# Substitutions in a nanobody against a bacteriocin immunity protein

Target, a bacteriocin immunity protein from Actinomycetes (possibly one domain of it): MNIEIEDFIDVLNEGLKKYLKQNNYSVDKSFYDQLEKKLHHELSRPFNEQLFTPTQLLNNYVQKNLNSTLRLTPFDLGEEFRSTLLRWGVAKAKFLDE

Starting nanobody, numbered sequentially rather than by an antibody scheme: DVQLVESGGGLVQAGGSLRLSCAASGFTFSDYFMYWGRQAPGKGREWVSGIDSSGGATAYASSVKGRFTISRDNAKNTLYLQMNNLKPEDTALYYCVKFPWSERTGEKTGPGSVYWGQGTQVTVSS

Computed backbone of the complex, before any changes:
């Protein structure tokens, strides 16, 4: 199953929303809009050229924009995120072999 | 050194079952996404199934969903693929695959290298 980058980013954002709510952070729409642009930019690059994993991108963004020491893992972002990340990695591995 | 050693392949009639194993060493197995891939004669490599570090999340190619089950035993550093209702189209060299992403940290450890084992042959006769 192929995963469109926009659908992957939606899953990332939904996982992050749940996590931030559970940890009593309140953010506005612009926080997610800016995050989406950063994710789209990096995750659109060839896998071997990507500097950061999706989880690292979220951590860097969250720590900077919330002035926080939060350290997110795929487990913090939920089961749907982990399943989607798994499929995303497979699609990118095929490009590395080409 | 990362090592991935597959076993359990063989010749089986269509409709039959096989269970593949992959013994992993040289890394902390329980931290990583693991995958099965395959390559049929004269074709490119194809992903088959993937599993997260805990075994709680799995994914399958549409061609095998409902017939194959991926699992892992982190205490034994072993990845499994249970293959049921095998078809001639499943004939391939099956590979255990390690991704570079650590699920414990969410970070890419080392270069963005994907490691493939040597493979185990599965041949399904009609």
């Amino acid at each position: 199953m192929n995963i469109e980058i926009e659908d992957f980013i939606d899953v990332l954002n939904e996982g992050l929303k749940k996590y931030l709510k559970q940890n009593n952070y309140s953010v506005d729409k612009s926080f997610y809009d800016q995050l989406e642009k950063k994710l789209h930019h990096e995750l659109s690059r060839p896998f071997n050229e990507q500097l950061f994993t999706p989880t690292q991108l979220l951590n860097n963004y969250v720590q900077k924009n919330l002035n926080s020491t939060l350290r997110l893992t795929p487990f913090d972002l939920g089961e749907e995120f982990r399943s989607t990340l798994l499929r995303w990695g497979v699609a990118k591995a095929k490009f590395l072999d080409e | 050194d990362v090592q991935l050693v597959e076993s359990g392949g063989g010749l089986v009639q269509a409709g039959g079952s096989l269970r593949l194993s992959c013994a992993a060493s040289g890394f902390t197995f329980s931290d990583y996404f693991m995958y099965w891939g395959r390559q049929a004669p004269g074709k490119g490599r194809e992903w088959v199934s993937g599993i997260d570090s805990s075994g709680g999340a799995t994914a399958y190619a549409s061609s095998v969903k409902g017939r194959f089950t991926i699992s892992r035993d982190n205490a034994k550093n072993t990845l499994y693929l249970q293959m049921n209702n095998l078809k001639p189209e499943d004939t391939a060299l099956y590979y255990c695959v390690k991704f570079p992403w650590s699920e414990r940290t969410g970070e890419k450890t080392g270069p963005g290298s994907v490691y493939w084992g040597q493979g185990t042959q599965v041949t399904v006769s009609s």

Every structure and binding effect described here is computed, not measured.

## Design 1: A59D and W101F

A59D in CDR2 and W101F in CDR3 make predicted binding stronger. The starting nanobody has no reliable pose, so there are no earlier contacts to compare. Phe101 now packs against target Thr53, Trp88 and Gly89, where its smaller ring may fit better, while Asp59 only grazes target Leu86 and Arg87. This becomes the working design.

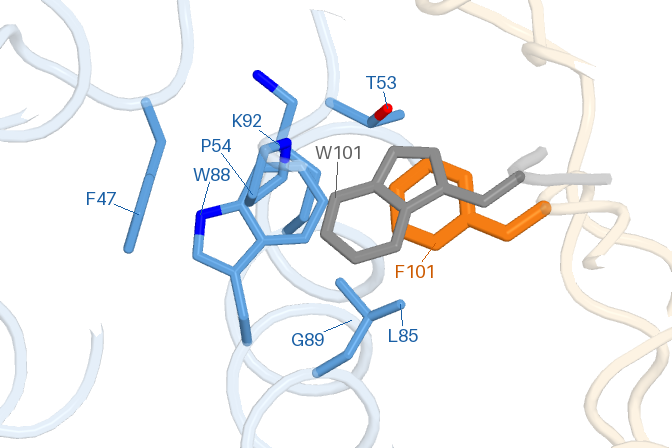
W101F near target Thr53, Trp88 and Gly89, with the old side chain gray, the new one orange and target residues blue. Throughout, dashed lines are the polar contacts of just the one model drawn; the description keeps to bonds found in a majority of the models.

## Design 2: D52E and F99V

With D52E in CDR2 and F99V in CDR3, predicted binding is essentially unchanged. The longer Glu52 loses the salt bridge that Asp52 makes with target Arg82. Val99 keeps phenylalanine's contact with target Ala93 but not Gly89. The contacts do not explain why these losses cost so little, and the working design stays.

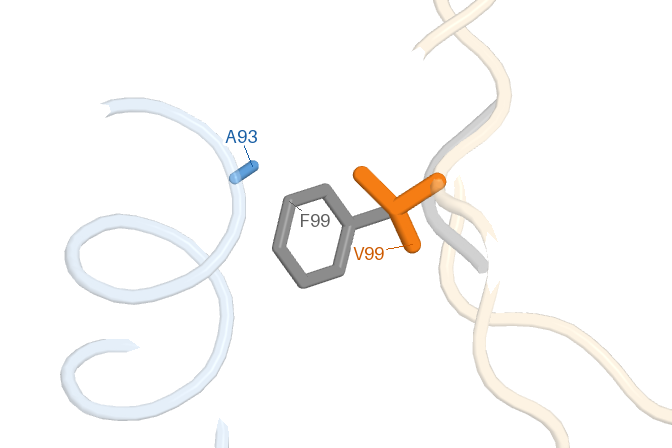
F99V beside target Ala93, with the old binder laid onto the new pose.

## Design 3: G56N, K108F and G112L

Combining G56N in CDR2 with K108F and G112L in CDR3 gives much stronger predicted binding. Lys108 merely brushes target Gln56, whereas Phe108 packs on target Phe52, Thr53 and Trp88. Leu112 reaches target Leu96, where glycine has no lasting contact. Asn56, like glycine, skims target Glu79.

Elsewhere, binder Tyr35 and Phe99 gain packing on target Gly89 and Trp88 respectively, and binder Ser54 hydrogen-bonds to target Arg82. Burying more nonpolar surface probably helps, though no substitution is isolated. All three enter the working design.

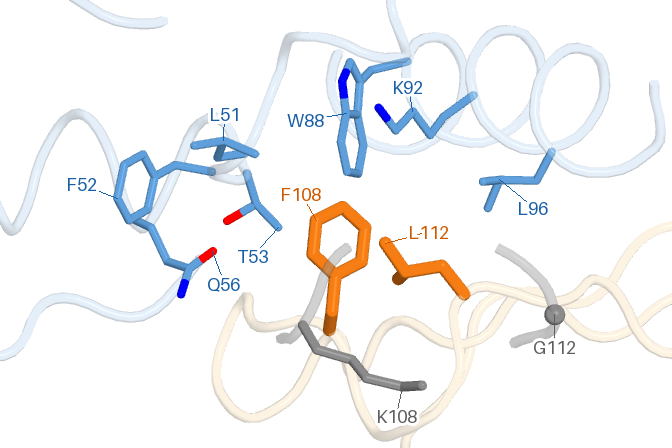
K108F and G112L near target Phe52, Thr53, Trp88 and Leu96.

## Design 4: D52K and N56Q

Predicted binding is much weaker with D52K and N56Q in CDR2, and no dependable pose emerges. Lysine puts a positive charge where Asp52 pairs with target Arg82, so repulsion is a plausible cause. Gln56 replaces a residue only marginally touching target Glu79. Neither is kept.

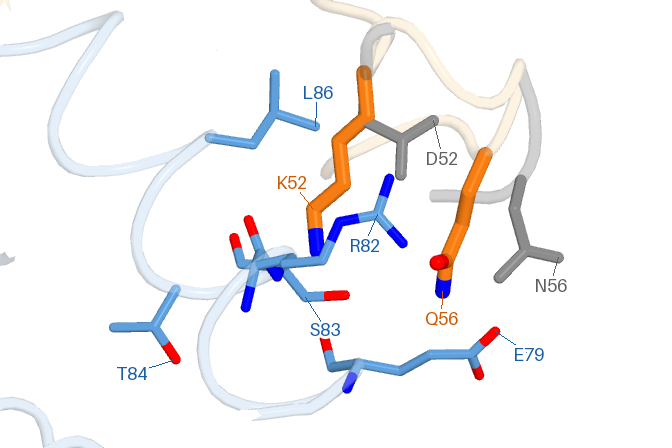
D52K and N56Q near target Glu79 and Arg82, with the variant laid onto the earlier pose.

## Design 5: S53G, D59N and V114E

S53G and D59N in CDR2, with V114E in CDR3, weaken predicted binding sharply and leave the pose uncertain. Ser53 only grazes target Phe75 and Arg82, but Asp59 rests against target Arg87 and Val114 against target Ala93. Removing a complementary charge, or adding one at a nonpolar contact, could be responsible. The set is dropped.

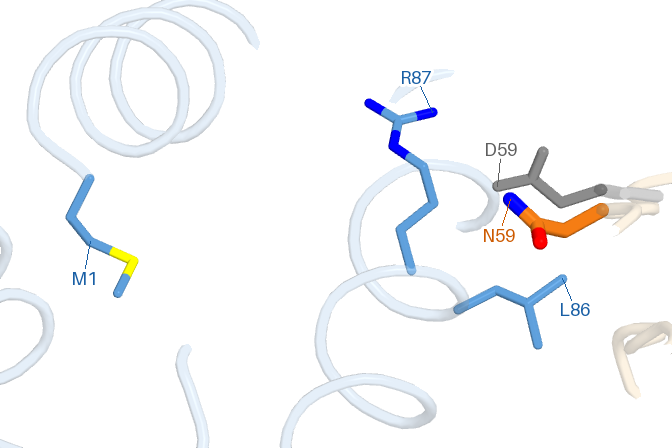
D59N near target Met1, Leu86 and Arg87.

## Design 6: T105P and E107F

The CDR3 pair T105P and E107F gives much weaker predicted binding, without a trustworthy pose. In the working design, Thr105 lightly touches target Thr55 and Leu72 to Pro74, and Glu107 packs on target Gln56. Proline's restricted backbone or phenylalanine's bulk might disturb the loop. Both are discarded.

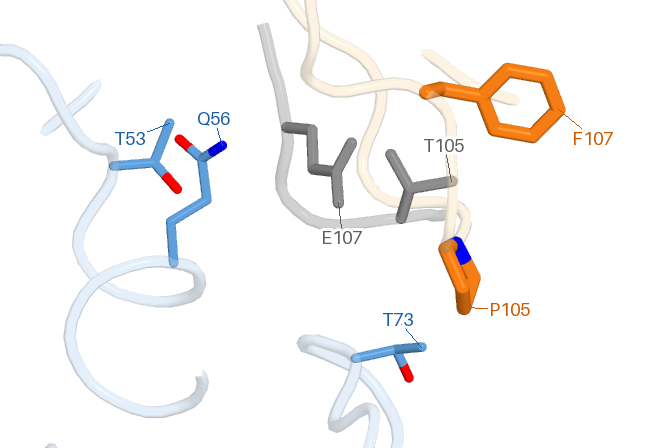
T105P and E107F near target Thr53, Gln56 and Thr73, with the variant laid onto the earlier pose.

## Design 7: F33N and E103L

F33N in CDR1 and E103L in CDR3 leave predicted binding far weaker. Asn33 retains phenylalanine's contact with target Leu86 but loses Leu85. Leu103 still packs on target Pro74 and Phe75 but cannot make glutamate's salt bridge to Arg82. Binder Tyr35 also leaves target Gly89, although binder Ser54, Ala57 and Phe108 gain packing. A polar amide against leucine may be a poor match. The working design stands.

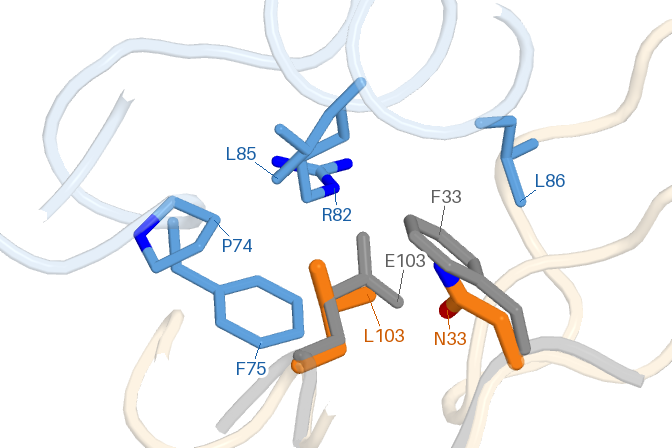
E103L and F33N near target Pro74, Phe75, Arg82, Leu85 and Leu86.

## Design 8: F33H, D59A and F101W

When F33H joins the reversions D59A and F101W, predicted binding becomes much weaker and the pose unreliable. Histidine is more polar than the Phe33 lying on target Leu85 and Leu86. Alanine removes the charge beside target Arg87, and tryptophan may crowd the site Phe101 fills among target Thr53, Leu85 and Trp88. None is retained.

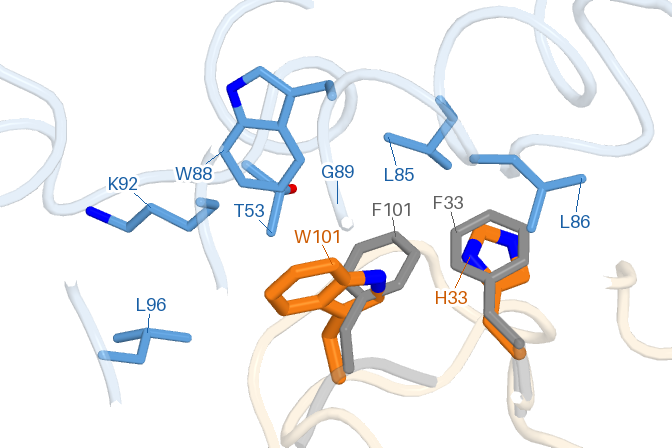
F101W and F33H near target Thr53, Leu85, Leu86 and Trp88.

## Design 9: G50Q, I51D and E107D

G50Q and I51D in CDR2, plus E107D in CDR3, produce far weaker predicted binding. The nanobody adopts a different pose, and positions 50 and 51 lose their light contact with target Leu86. Asp107 trades glutamate's packing on target Gln56 for a hydrogen bond to Thr55 and packing on Pro74. These new contacts apparently do not compensate for the rearrangement, and the design is set aside.

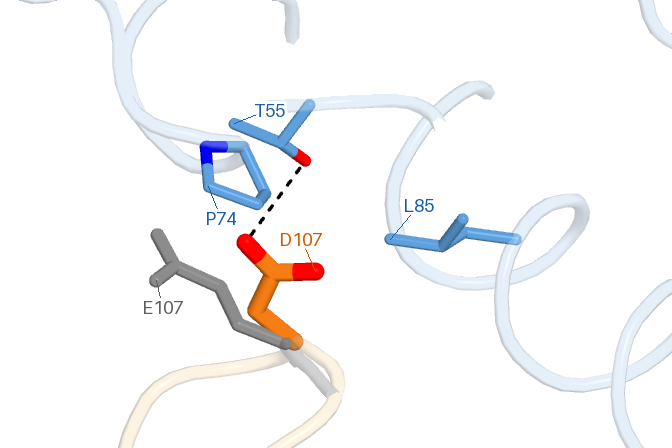
E107D near target Thr55 and Pro74, with the old binder laid onto the new pose.

## Design 10: D59V, F101V and F108Y

Predicted binding weakens with D59V, F101V and F108Y. Val59 packs on target Leu86 as well as Arg87, but lacks aspartate's charge. Val101 keeps target Thr53 while losing Leu85 and Trp88, and Tyr108 keeps target Phe52 and Thr53 while also losing Trp88. Poorer coverage of that tryptophan is a likely contributor. The working design is unchanged.

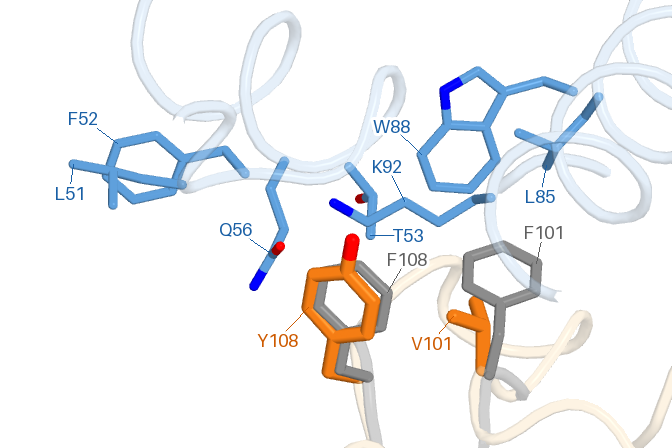
F108Y and F101V around target Phe52, Thr53, Leu85 and Trp88.

## Design 11: S53H, T58R and L112R

S53H and T58R in CDR2, together with L112R, make predicted binding weaker. His53 packs on target Phe75, which serine only skims, but neighboring binder Ser54 loses its hydrogen bond to target Arg82. Arg58, like threonine, grazes target Leu86. The charged Arg112 gives up packing on target Leu96 and just brushes Leu51. The losses seem to outweigh the gain, so nothing carries forward.

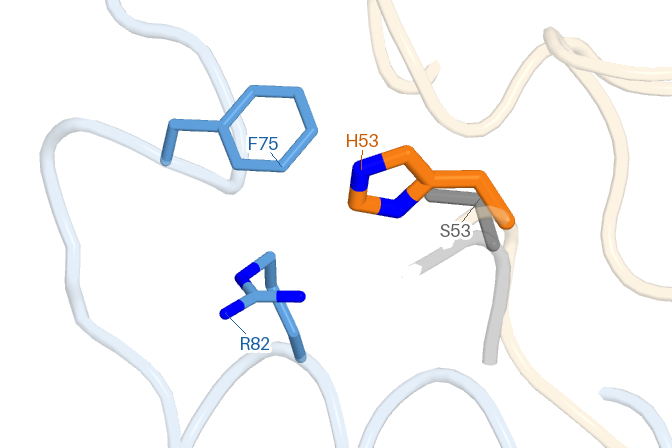
S53H beside target Phe75 and Arg82.

## Design 12: F99Y and L112M

The conservative pair F99Y and L112M yields weaker predicted binding. Tyr99 preserves packing on target Trp88, Gly89, Lys92 and Ala93, but both new residues lose target Leu96, with Met112 only grazing Glu98. Binder Val114 leaves target Ala93, and binder Ser54 loses its hydrogen bond. Even similar side chains may loosen this stretch of helix contacts. Neither is adopted.

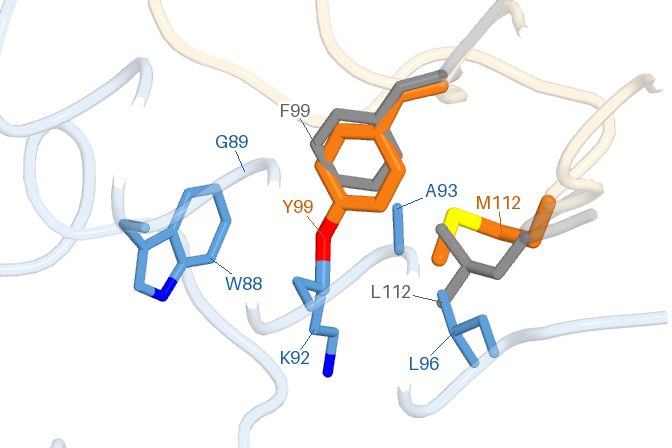
F99Y and L112M along target Trp88, Lys92, Ala93 and Leu96.

## Design 13: F33I and R104P

F33I in CDR1 and R104P in CDR3 strengthen predicted binding. Ile33 keeps target Leu86 but loses Leu85, as Asn33 does in design 7, yet remains nonpolar. Pro104, like arginine, lightly touches target Thr73 and Phe75 and may stiffen the loop. Binder Tyr35, Trp47 and Ala57 gain packing on target Met1, Ala93 and Arg82 respectively.

Binder Ser54 and Glu103 lose their polar bonds to target Arg82, so those losses alone may not explain designs 7, 11 and 12. This becomes the working design.

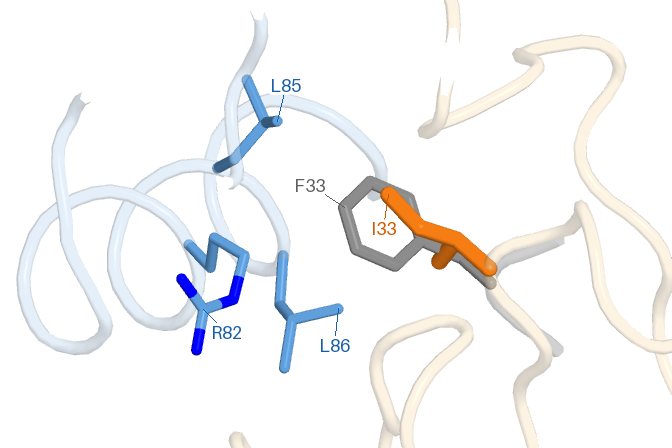
F33I near target Arg82, Leu85 and Leu86.

## Design 14: I51S and E107L

With I51S and E107L, predicted binding is stronger. Ser51, like isoleucine, skims target Leu86. Leu107 keeps the packing on target Gln56 but forfeits the salt bridge Glu107 has by now formed with target Arg71. Binder Pro104 settles onto target Phe75, while binder Leu112 loosens from target Leu96. These contacts offer no clear explanation for the gain. Both substitutions join the working design.

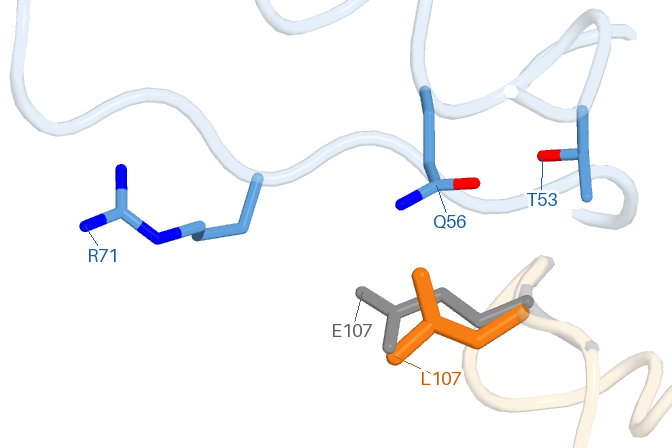
E107L near target Thr53, Gln56 and Arg71.

## Design 15: T58V and L112T

T58V and L112T make predicted binding much weaker. Their own contacts hardly change: position 58 still grazes target Leu86, though no longer Ser83, and position 112 still grazes target Leu96. However, binder Tyr35 loses packing on target Met1 and Leu86, and framework Trp47 leaves target Ala93, suggesting an indirect effect on how the nanobody sits. Both are dropped.

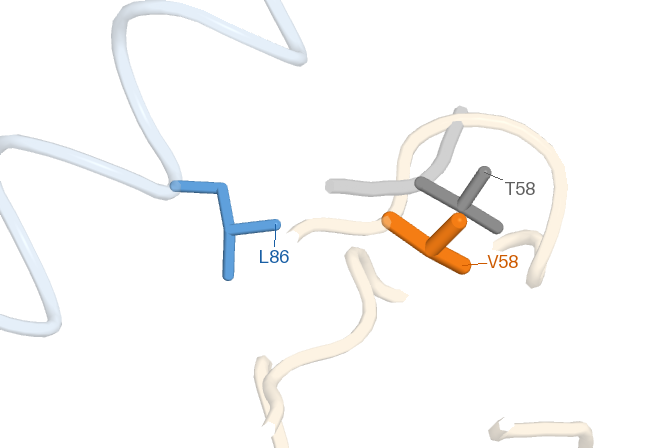
T58V beside target Leu86.

## Design 16: D52N, A57L and F108W

Predicted binding is far weaker with D52N, A57L and F108W. Neutral Asn52 loses the salt bridge to target Arg82. Leu57 adds target Glu79 to alanine's contacts with Arg82 and Ser83. Trp108 keeps target Thr53 and Trp88, exchanges Lys92 for Phe47, and hydrogen-bonds to the backbone of target Leu51.

Meanwhile, binder Asp59 loses packing on target Leu86 and Arg87, and binder Phe101 on target Pro74. The added bulk may displace these neighbors, and the lost charge may contribute. The working design stays.

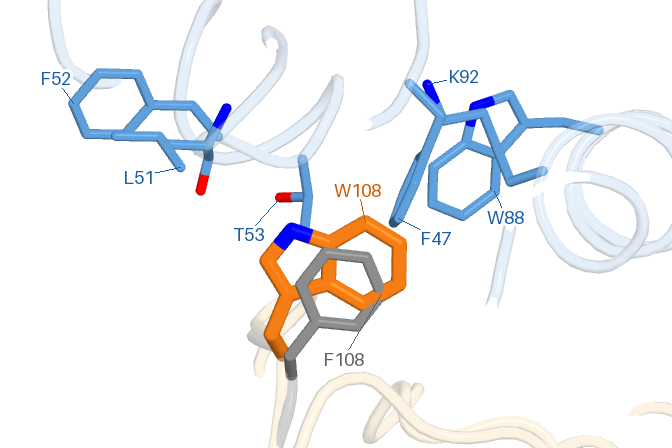
F108W among target Phe47, Leu51, Thr53, Trp88 and Lys92.

## The final design

Design 14 is the best overall, with a confidently modelled interface and far stronger predicted binding than the start. It carries F33I, I51S, G56N, A59D, W101F, R104P, E107L, K108F and G112L.

Final sequence: DVQLVESGGGLVQAGGSLRLSCAASGFTFSDYIMYWGRQAPGKGREWVSGSDSSGNATDYASSVKGRFTISRDNAKNTLYLQMNNLKPEDTALYYCVKFPFSEPTGLFTGPLSVYWGQGTQVTVSS

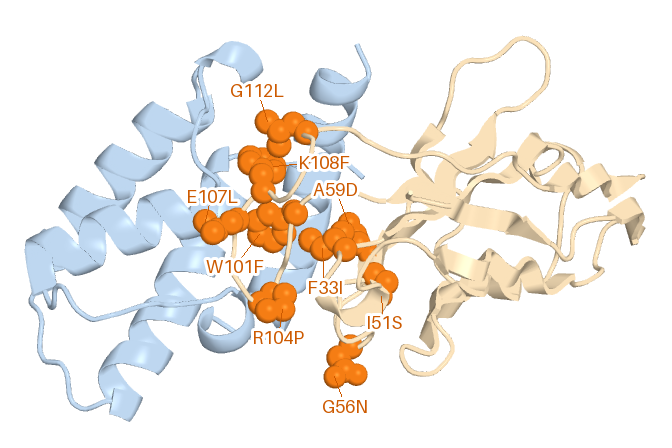
The final complex, with the target pale blue, the binder pale orange and side chains that differ from the start as orange spheres.

## What this target wants

The predictions favor nonpolar and aromatic packing along the target helix from Arg82 to Asp97. Binder Phe99, Phe101 and Phe108 gather around target Trp88, and Ile33 covers target Leu85 and Leu86. Tyr35 packs alongside and hydrogen-bonds to the backbone of target Leu86 and Val90. Binder Trp47, Pro100 and Val114 cover the helix's later turns, where framework Trp116 hydrogen-bonds to target Asp97.

They also favor aspartates at binder positions 52 and 59, pairing with target Arg82 and Arg87, although design 2 tolerates glutamate at 52. Binder Glu103 and Pro104 rest on target Phe75, and Leu107 on target Gln56. Leucine is preferred at binder position 112 despite its fading contact.

The predictions discourage polar residues at binder position 33, loss of negative charge at 52 or 59, and replacement of phenylalanine at 101 or 108. Because every substitution comes with others, these preferences remain inferences from combinations.